User: Which surface of the target, a bacterial DUF968 domain-containing protein, does this nanobody cover?

Target: MRKADKSHMNRIAEIGCILCDHLGYGRTPAHLHHIREGQGMSQRASNFLVVPLCPEHHQGNSGVHGLGEKGFYTRYKLSELDLLAMTIEKLYDNIR

Starting nanobody: QVKLEESGGGSVQTGGSLRLTCAASGRSVILYFLGWFRQAPGKEREFVSGILILIGVIGYADSVKGRFTISRDNAKNTVDLQMNSLKPEDTAIYYCAAIVKSLDSSNKRAKLYWGQGTQVTVSS

Predicted complex (target, then binder):
């Protein structure tokens, strides 16, 4: 992983869970989720396509892995690309 | 309203080059991201390249690194994708994508918008 990629991912992680932020739950510690939307064939998405999610919203029953793509959209009316847009907006707010 | 217009698509032979341009237009908007995704027949849309506008971070899909170069004119809301050493597997519809927040609408968050797409065909 390049140094620039690590710096980007660190700044993303510092946001906290982007879905908790959206839902009004305040800042929650987050892990990084490489989104599947925009992935090509069996390859991992670019480190550019990363969103910060808490363990529950990442791996839990109410998260992207637990609900799957359709279930997540049904539950929250958000796609992974929507989460990416929100993440990038928040990153800009933190940079000023 | 945000409009994205792609241009520069077409047909070339293997090893050829094409340059795509996307122009983003809209009033009272903040532009966070400009980039490209592509979709080949029977496949899912995939990320190609993009620029985070205010901080200048550029990303590429592994499959295009070293062959494609994305660039932006600082004075314009346009992005170019220079595609060199094209291969048949680069054949796809290329979509411009932008993450934009409208300042005219309270409570809206930044959203990703798509262009209509431009066809790139690379023949053997």
């Amino acid at each position: 992983m390049r140094k620039a990629d690590k710096s980007h991912m660190n700044r993303i992680a510092e946001i906290g869970c982007i879905l908790c932020d959206h839902l009004g739950y305040g800042r929650t510690p987050a892990h990084l989720h490489h989104i599947r939307e925009g992935q090509g064939m069996s390859q991992r998405a670019s480190n550019f396509l990363v969103v910060p999610l808490c363990p529950e919203h990442h791996q839990g029953n109410s998260g992207v892995h637990g609900l799957g793509e359709k279930g997540f959209y049904t539950r929250y009316k958000l796609s992974e690309l929507d989460l990416l847009a929100m993440t990038i907006e928040k990153l800009y707010d933190n940079i000023r | 309203q945000v409009k994205l217009e792609e241009s520069g698509g077409g047909s070339v032979q293997t090893g050829g080059s094409l340059r795509l341009t996307c122009a983003a237009s809209g009033r009272s908007v903040i532009l966070y991201f400009l980039g490209w995704f592509r979709q080949a027949p029977g496949k899912e849309r995939e990320f190609v390249s993009g620029i985070l506008i205010l901080i200048g971070v550029i990303g590429y899909a592994d499959s295009v690194k070293g062959r494609f170069t994305i660039s932006r004119d600082n004075a314009k809301n346009t992005v170019d994708l220079q595609m060199n050493s094209l291969k048949p597997e680069d054949t796809a519809i290329y979509y411009c994508a932008a993450i934009v927040k409208s300042l005219d609408s309270s409570n809206k968050r930044a959203k990703l918008y798509w262009g209509q797409g431009t066809q790139v065909t690379v023949s053997s």

Expert: It covers a largely hydrophobic patch formed by target loop residues F48 and L49 and helical residues A85, I88 and Y92, with acidic E89 alongside. Nothing here has been made or tested, so structures and binding effects alike are predictions. Numbering is sequential along each chain, not an antibody scheme, and each mutant is compared with the template, the best design so far.

User: What does I51F+A110S do to the nanobody?

Expert: I51 has no steady contact, while A110 in CDR3 touches target E89 and hydrogen-bonds to it through the backbone. The pair is predicted to impair binding greatly. No reliable pose emerges, leaving the cause unclear.

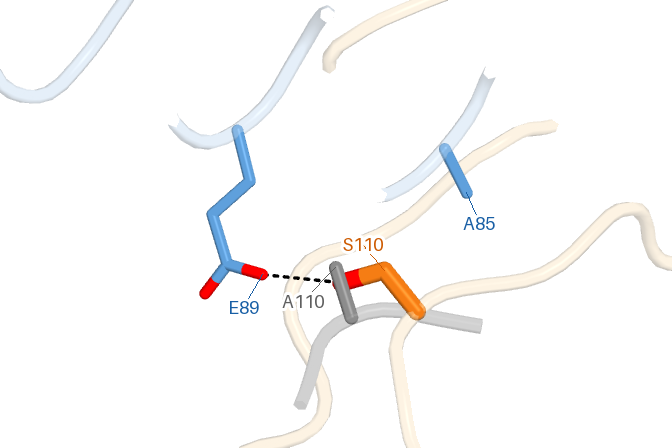
A110S near target A85 and E89, with the old side chain gray, the new one orange and target residues blue. These views use one predicted model apiece and draw its polar contacts as dashes; the text follows the consensus of the predictions, so the two can differ.

User: And Y32D+F33Y, in CDR1?

Expert: Y32 lies against target E89 and Y92, and F33 against target F48. This is a far poorer predicted binder, with no dependable pose. Aspartate may both sacrifice aromatic packing and repel target E89.

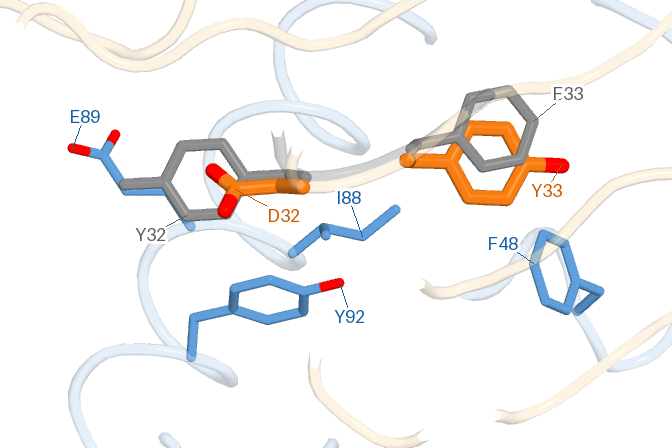
Y32D+F33Y laid onto the template's pose, with target F48, I88, E89 and Y92.

User: What about Y32H+F33S+L52D?

Expert: Besides those two aromatics, this replaces CDR2's L52, which rests on target F48 and I88. The calculation strongly disfavors it and cannot place it reliably. Three polar replacements probably suit the greasy patch badly.

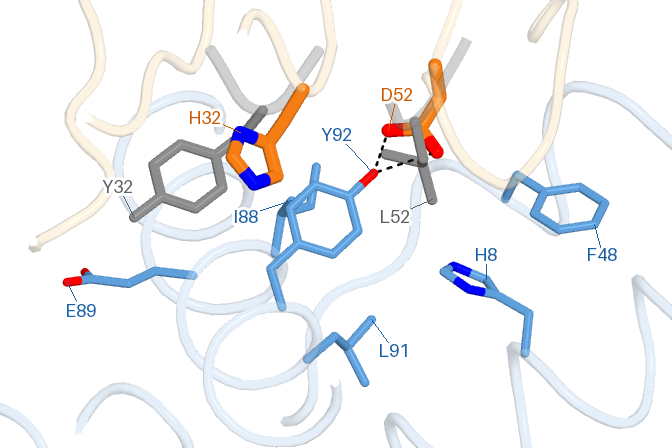
Y32H and L52D among target H8, F48, I88, E89, L91 and Y92.

User: How does I30R+F33L+L112M fare?

Expert: I30 lacks a steady contact, F33 meets target F48, and L112 grazes target L81 and A85. The mutant is predicted to improve binding and becomes the template. L33 retains target F48, M112 also brushes target L84, and Y32 gains target I88. Better hydrophobic fit may outweigh R30 approaching the like-charged target R96, though no single mutation can be credited.

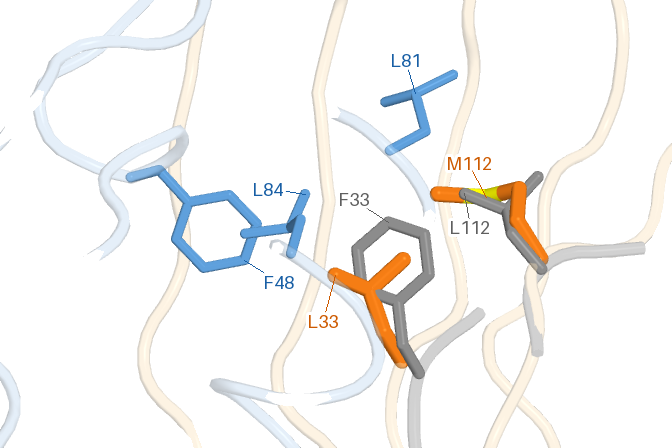
L112M and F33L with target F48, L81 and L84.

User: What happens with L33I+I99L?

Expert: L33 touches target F48, and CDR3's I99 touches target L84 and A85. A much weaker binder is expected. I33 keeps its partner, while L99 trades target L84 for I88. The residues are isomers, so branching may matter here.

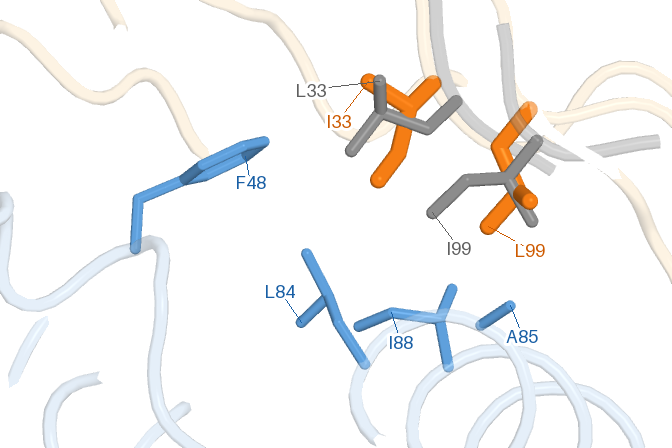
L33I+I99L with target F48, L84, A85 and I88.

User: And K101I+S105P, in CDR3?

Expert: K101 forms a salt bridge with target E89, whereas S105 has no lasting contact. The pair is heavily disfavored by the calculation, leaving no trustworthy pose. Proline may distort the loop, but its effect cannot be separated here from losing the charge.

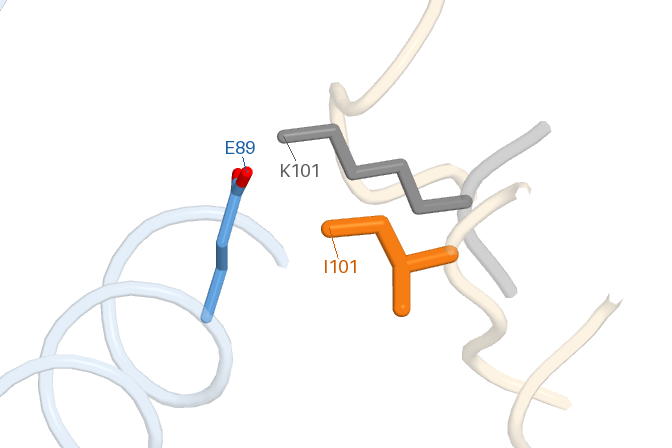
K101I beside target E89.

User: What of Y32F+L33Y+A110E?

Expert: Y32 contacts target I88, E89 and Y92, L33 meets target F48, and A110 bonds to target E89. These mutations are predicted to impair binding severely. No pose is convincing, but glutamate might repel target E89, and tyrosine might crowd target F48.

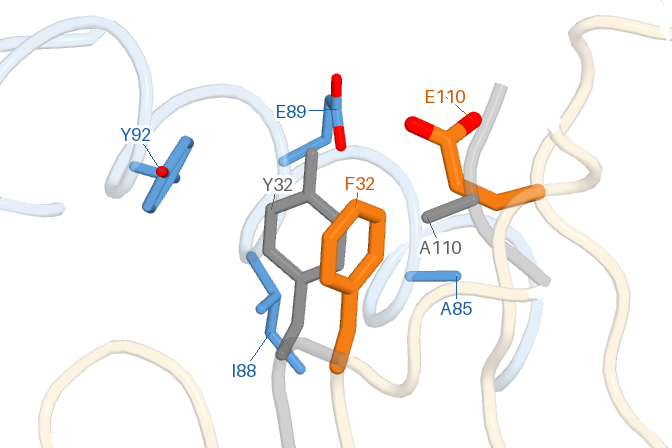
Y32F and A110E with target A85, I88, E89 and Y92.

User: How about R30P+L33I+I99L?

Expert: This repeats the earlier pair facing target F48, L84 and A85, and replaces R30, near target R96. It is a far poorer predicted binder. P30 has no steady partner, L99 again reaches target I88, and packing on target L81, M86 and E89 is lost elsewhere. Removing the like charge apparently cannot rescue the pair.

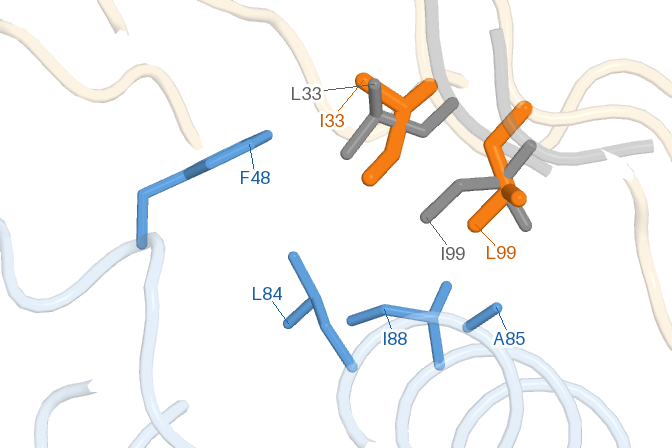
L33I and I99L beside target F48, L84, A85 and I88.

User: What does L52H+A110D do?

Expert: L52 sits on target F48 and I88, and A110 on target E89. The mutant is expected to bind more weakly. In a shifted pose, H52 keeps both partners and hydrogen-bonds to the backbone of target F48, while D110 lands beside target D82. Repulsion between those acids, or burial of polar histidine, may outweigh the new bonds.

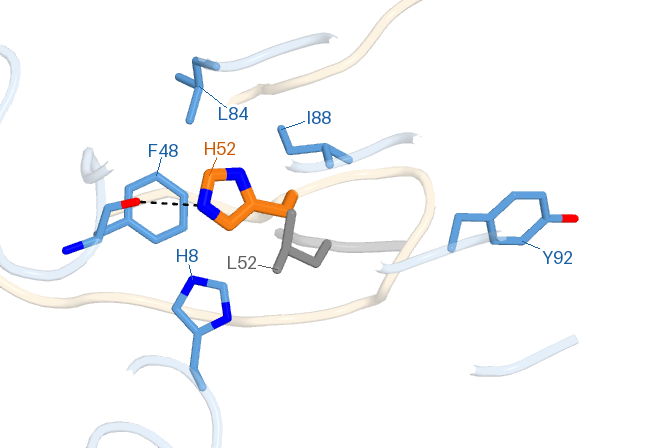
L52H among target H8, F48, L84, I88 and Y92.

User: And Y32M+L52S+K111R?

Expert: Y32 and L52 together cover target F48, I88, E89 and Y92, while K111 skims target A85. The calculation disfavors this sharply and finds no reliable pose. Losing the ring and shrinking the leucine plausibly removes too much packing.

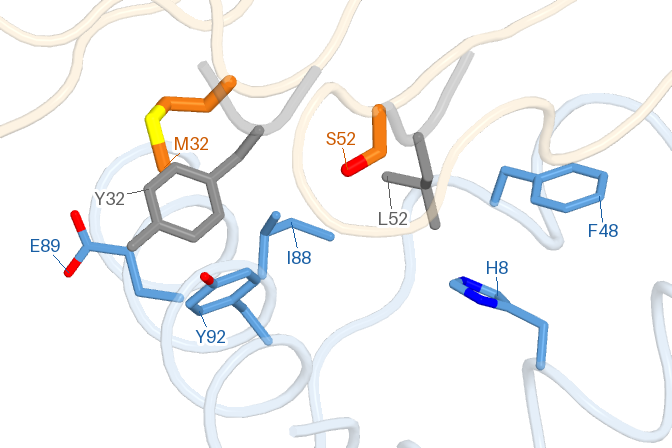
Y32M and L52S with target H8, F48, I88, E89 and Y92.

User: What comes of L31V+I55F+I99F?

Expert: L31 grazes target Y92, I55 brushes target H8, R11, Y92 and I95, and I99 contacts target L84 and A85. Binding is predicted to be greatly impaired. V31 loses contact, F55 engages target R11, L91 and I95, and F99 meets target A85 and I88. The rings may displace neighbors, since binder A110 and W114 lose packing.

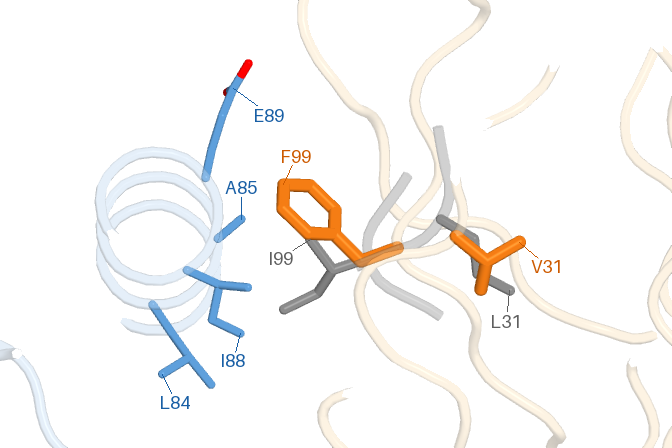
I99F and L31V with target L84, A85, I88 and E89.

User: How does I55E+I58N+R109T compare?

Expert: I55 has those same light contacts, I58 skims target R2, and R109 leans on target M86. This is a poorer predicted binder, although E55 gains a hydrogen bond to target H8 and a salt bridge with target R11. N58 and T109 make only glancing contacts. Lost packing, or stripping water from glutamate, may cost more than the bonds return.

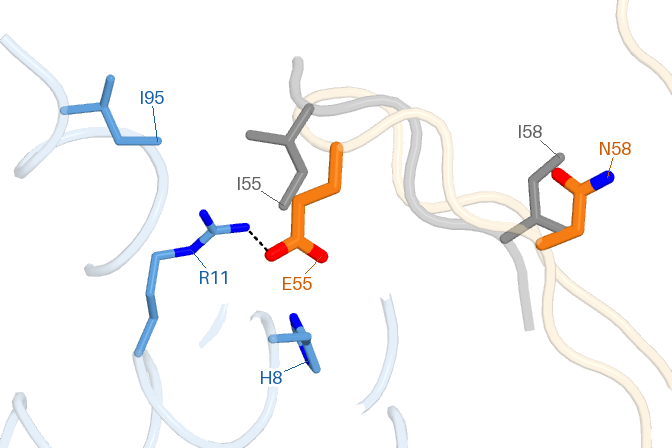
I55E and I58N with target H8, R11 and I95.

User: What about Y32P+L52I+I53S?

Expert: Y32 and L52 span target F48, I88, E89 and Y92, and I53's backbone bonds to target Y92. The mutant is expected to be a much weaker binder. The pose shifts, P32 and I52 hold only target I88, and S53 loses the bond. Binder positions 33 and 52 both release target F48, a likely part of the cost.

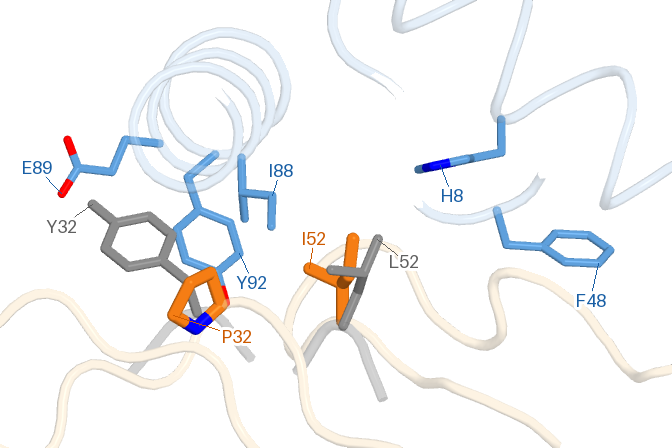
L52I and Y32P with target H8, F48, I88, E89 and Y92.

User: And V57F+I58P+K101I?

Expert: V57 touches target F48, I58 grazes target R2, and K101 pairs with target E89. The calculation favors this mutant, making it the template. In a shifted pose, F57 spans target A4, H8 and F48, P58's backbone bonds to target R2, and I101 merely brushes target A85. Binder R30 takes over the salt bridge, while Y32 leaves target Y92 and hydrogen-bonds to target E89. The larger ring plausibly helps by extending the interface, though its effect is not isolated.

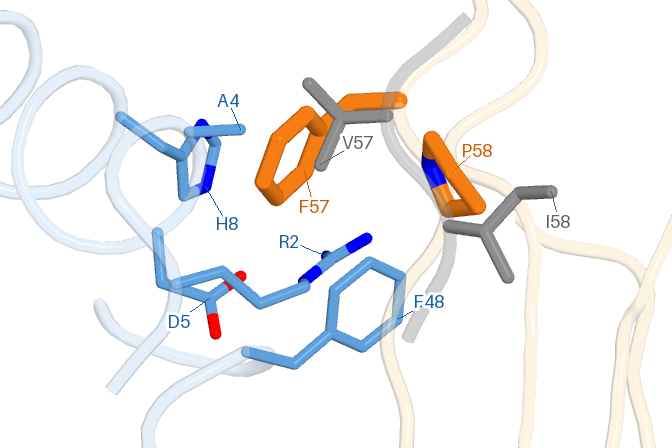
V57F and I58P with target R2, A4, D5, H8 and F48.

User: What does V29I+R109N do?

Expert: V29 has no steady partner, and R109 now touches and hydrogen-bonds to target Y73. The result is a better predicted binder and the new template. I29 still lacks steady contact, while N109 hydrogen-bonds to target Y73, D82 and the K77 backbone, and binder L33 gains target L49. A compact amide seems to suit this polar spot, though I29 could contribute indirectly.

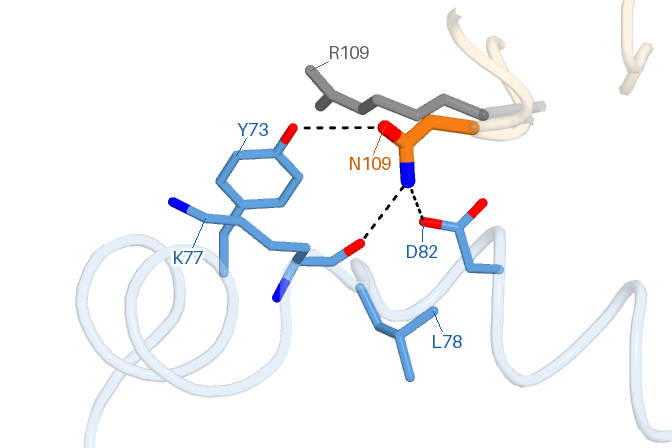
R109N with target Y73, K77, L78 and D82.

User: How about I51V+P58I?

Expert: I51 skims target F48, and P58's backbone bonds to target R2. Predicted binding is essentially unchanged, so the template stays. V51 and I58 preserve these contacts, suggesting that the backbone bond does not require proline.

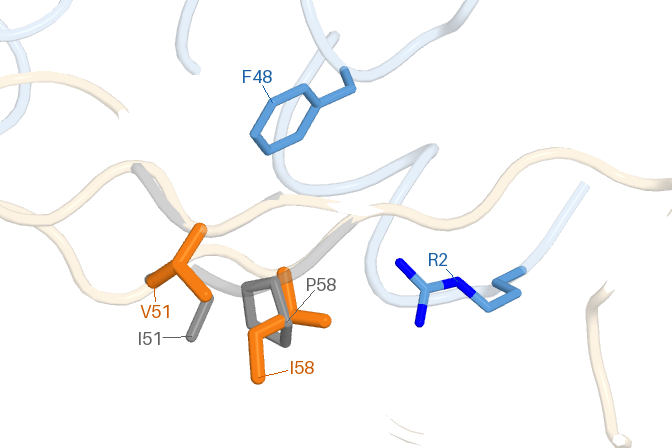
I51V+P58I with target R2 and F48.

User: And I55F+F57L?

Expert: I55 lies against target L91, Y92 and I95, and F57 against target A4, H8 and F48. The pair is strongly disfavored by the calculation. The nanobody docks differently, with F55 on target F48 and L57 on target R44, A45 and F48. Moving the bulk from one position to the other probably spoils the fit.

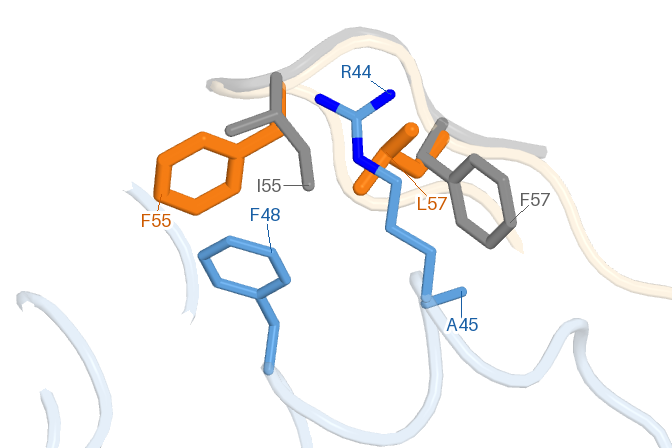
I55F+F57L with target R44, A45 and F48, the old binder laid onto the new pose.

User: Which design is best overall, and what does this target want?

Expert: The best carries V29I+I30R+F33L+V57F+I58P+K101I+R109N+L112M. It is a far better predicted binder than the start, with a confidently modelled interface.

Its sequence: QVKLEESGGGSVQTGGSLRLTCAASGRSIRLYLLGWFRQAPGKEREFVSGILILIGFPGYADSVKGRFTISRDNAKNTVDLQMNSLKPEDTAIYYCAAIVISLDSSNKNAKMYWGQGTQVTVSS

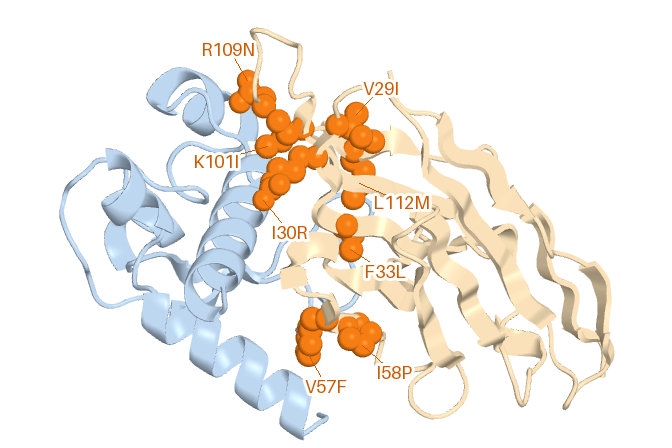
The whole final complex, target pale blue and binder pale orange, with side chains that differ from the start as orange spheres.

The predictions favor closely fitted hydrophobic side chains at the center: binder Y32, L33, L52 and L54 over target F48, L49, I88 and Y92. Around them, they favor an aromatic at 57 reaching target H8, and isoleucines at 55 and 99. The binder's framework, including F37 and F47, covers the target loop from G38 to L49.

Polar groups are favored at the rim, where binder R30 and Y32 engage target E89, and N109 and the backbone of small A110 engage target D82. Binder positions 51 and 58 tolerate some variation.

The calculation disfavors mutants with polar residues at 52, acids at 110, phenylalanine at 55, or replacements for Y32 or I99, even when new contacts appear. Because every mutant combines mutations, these preferences for individual positions remain inferences.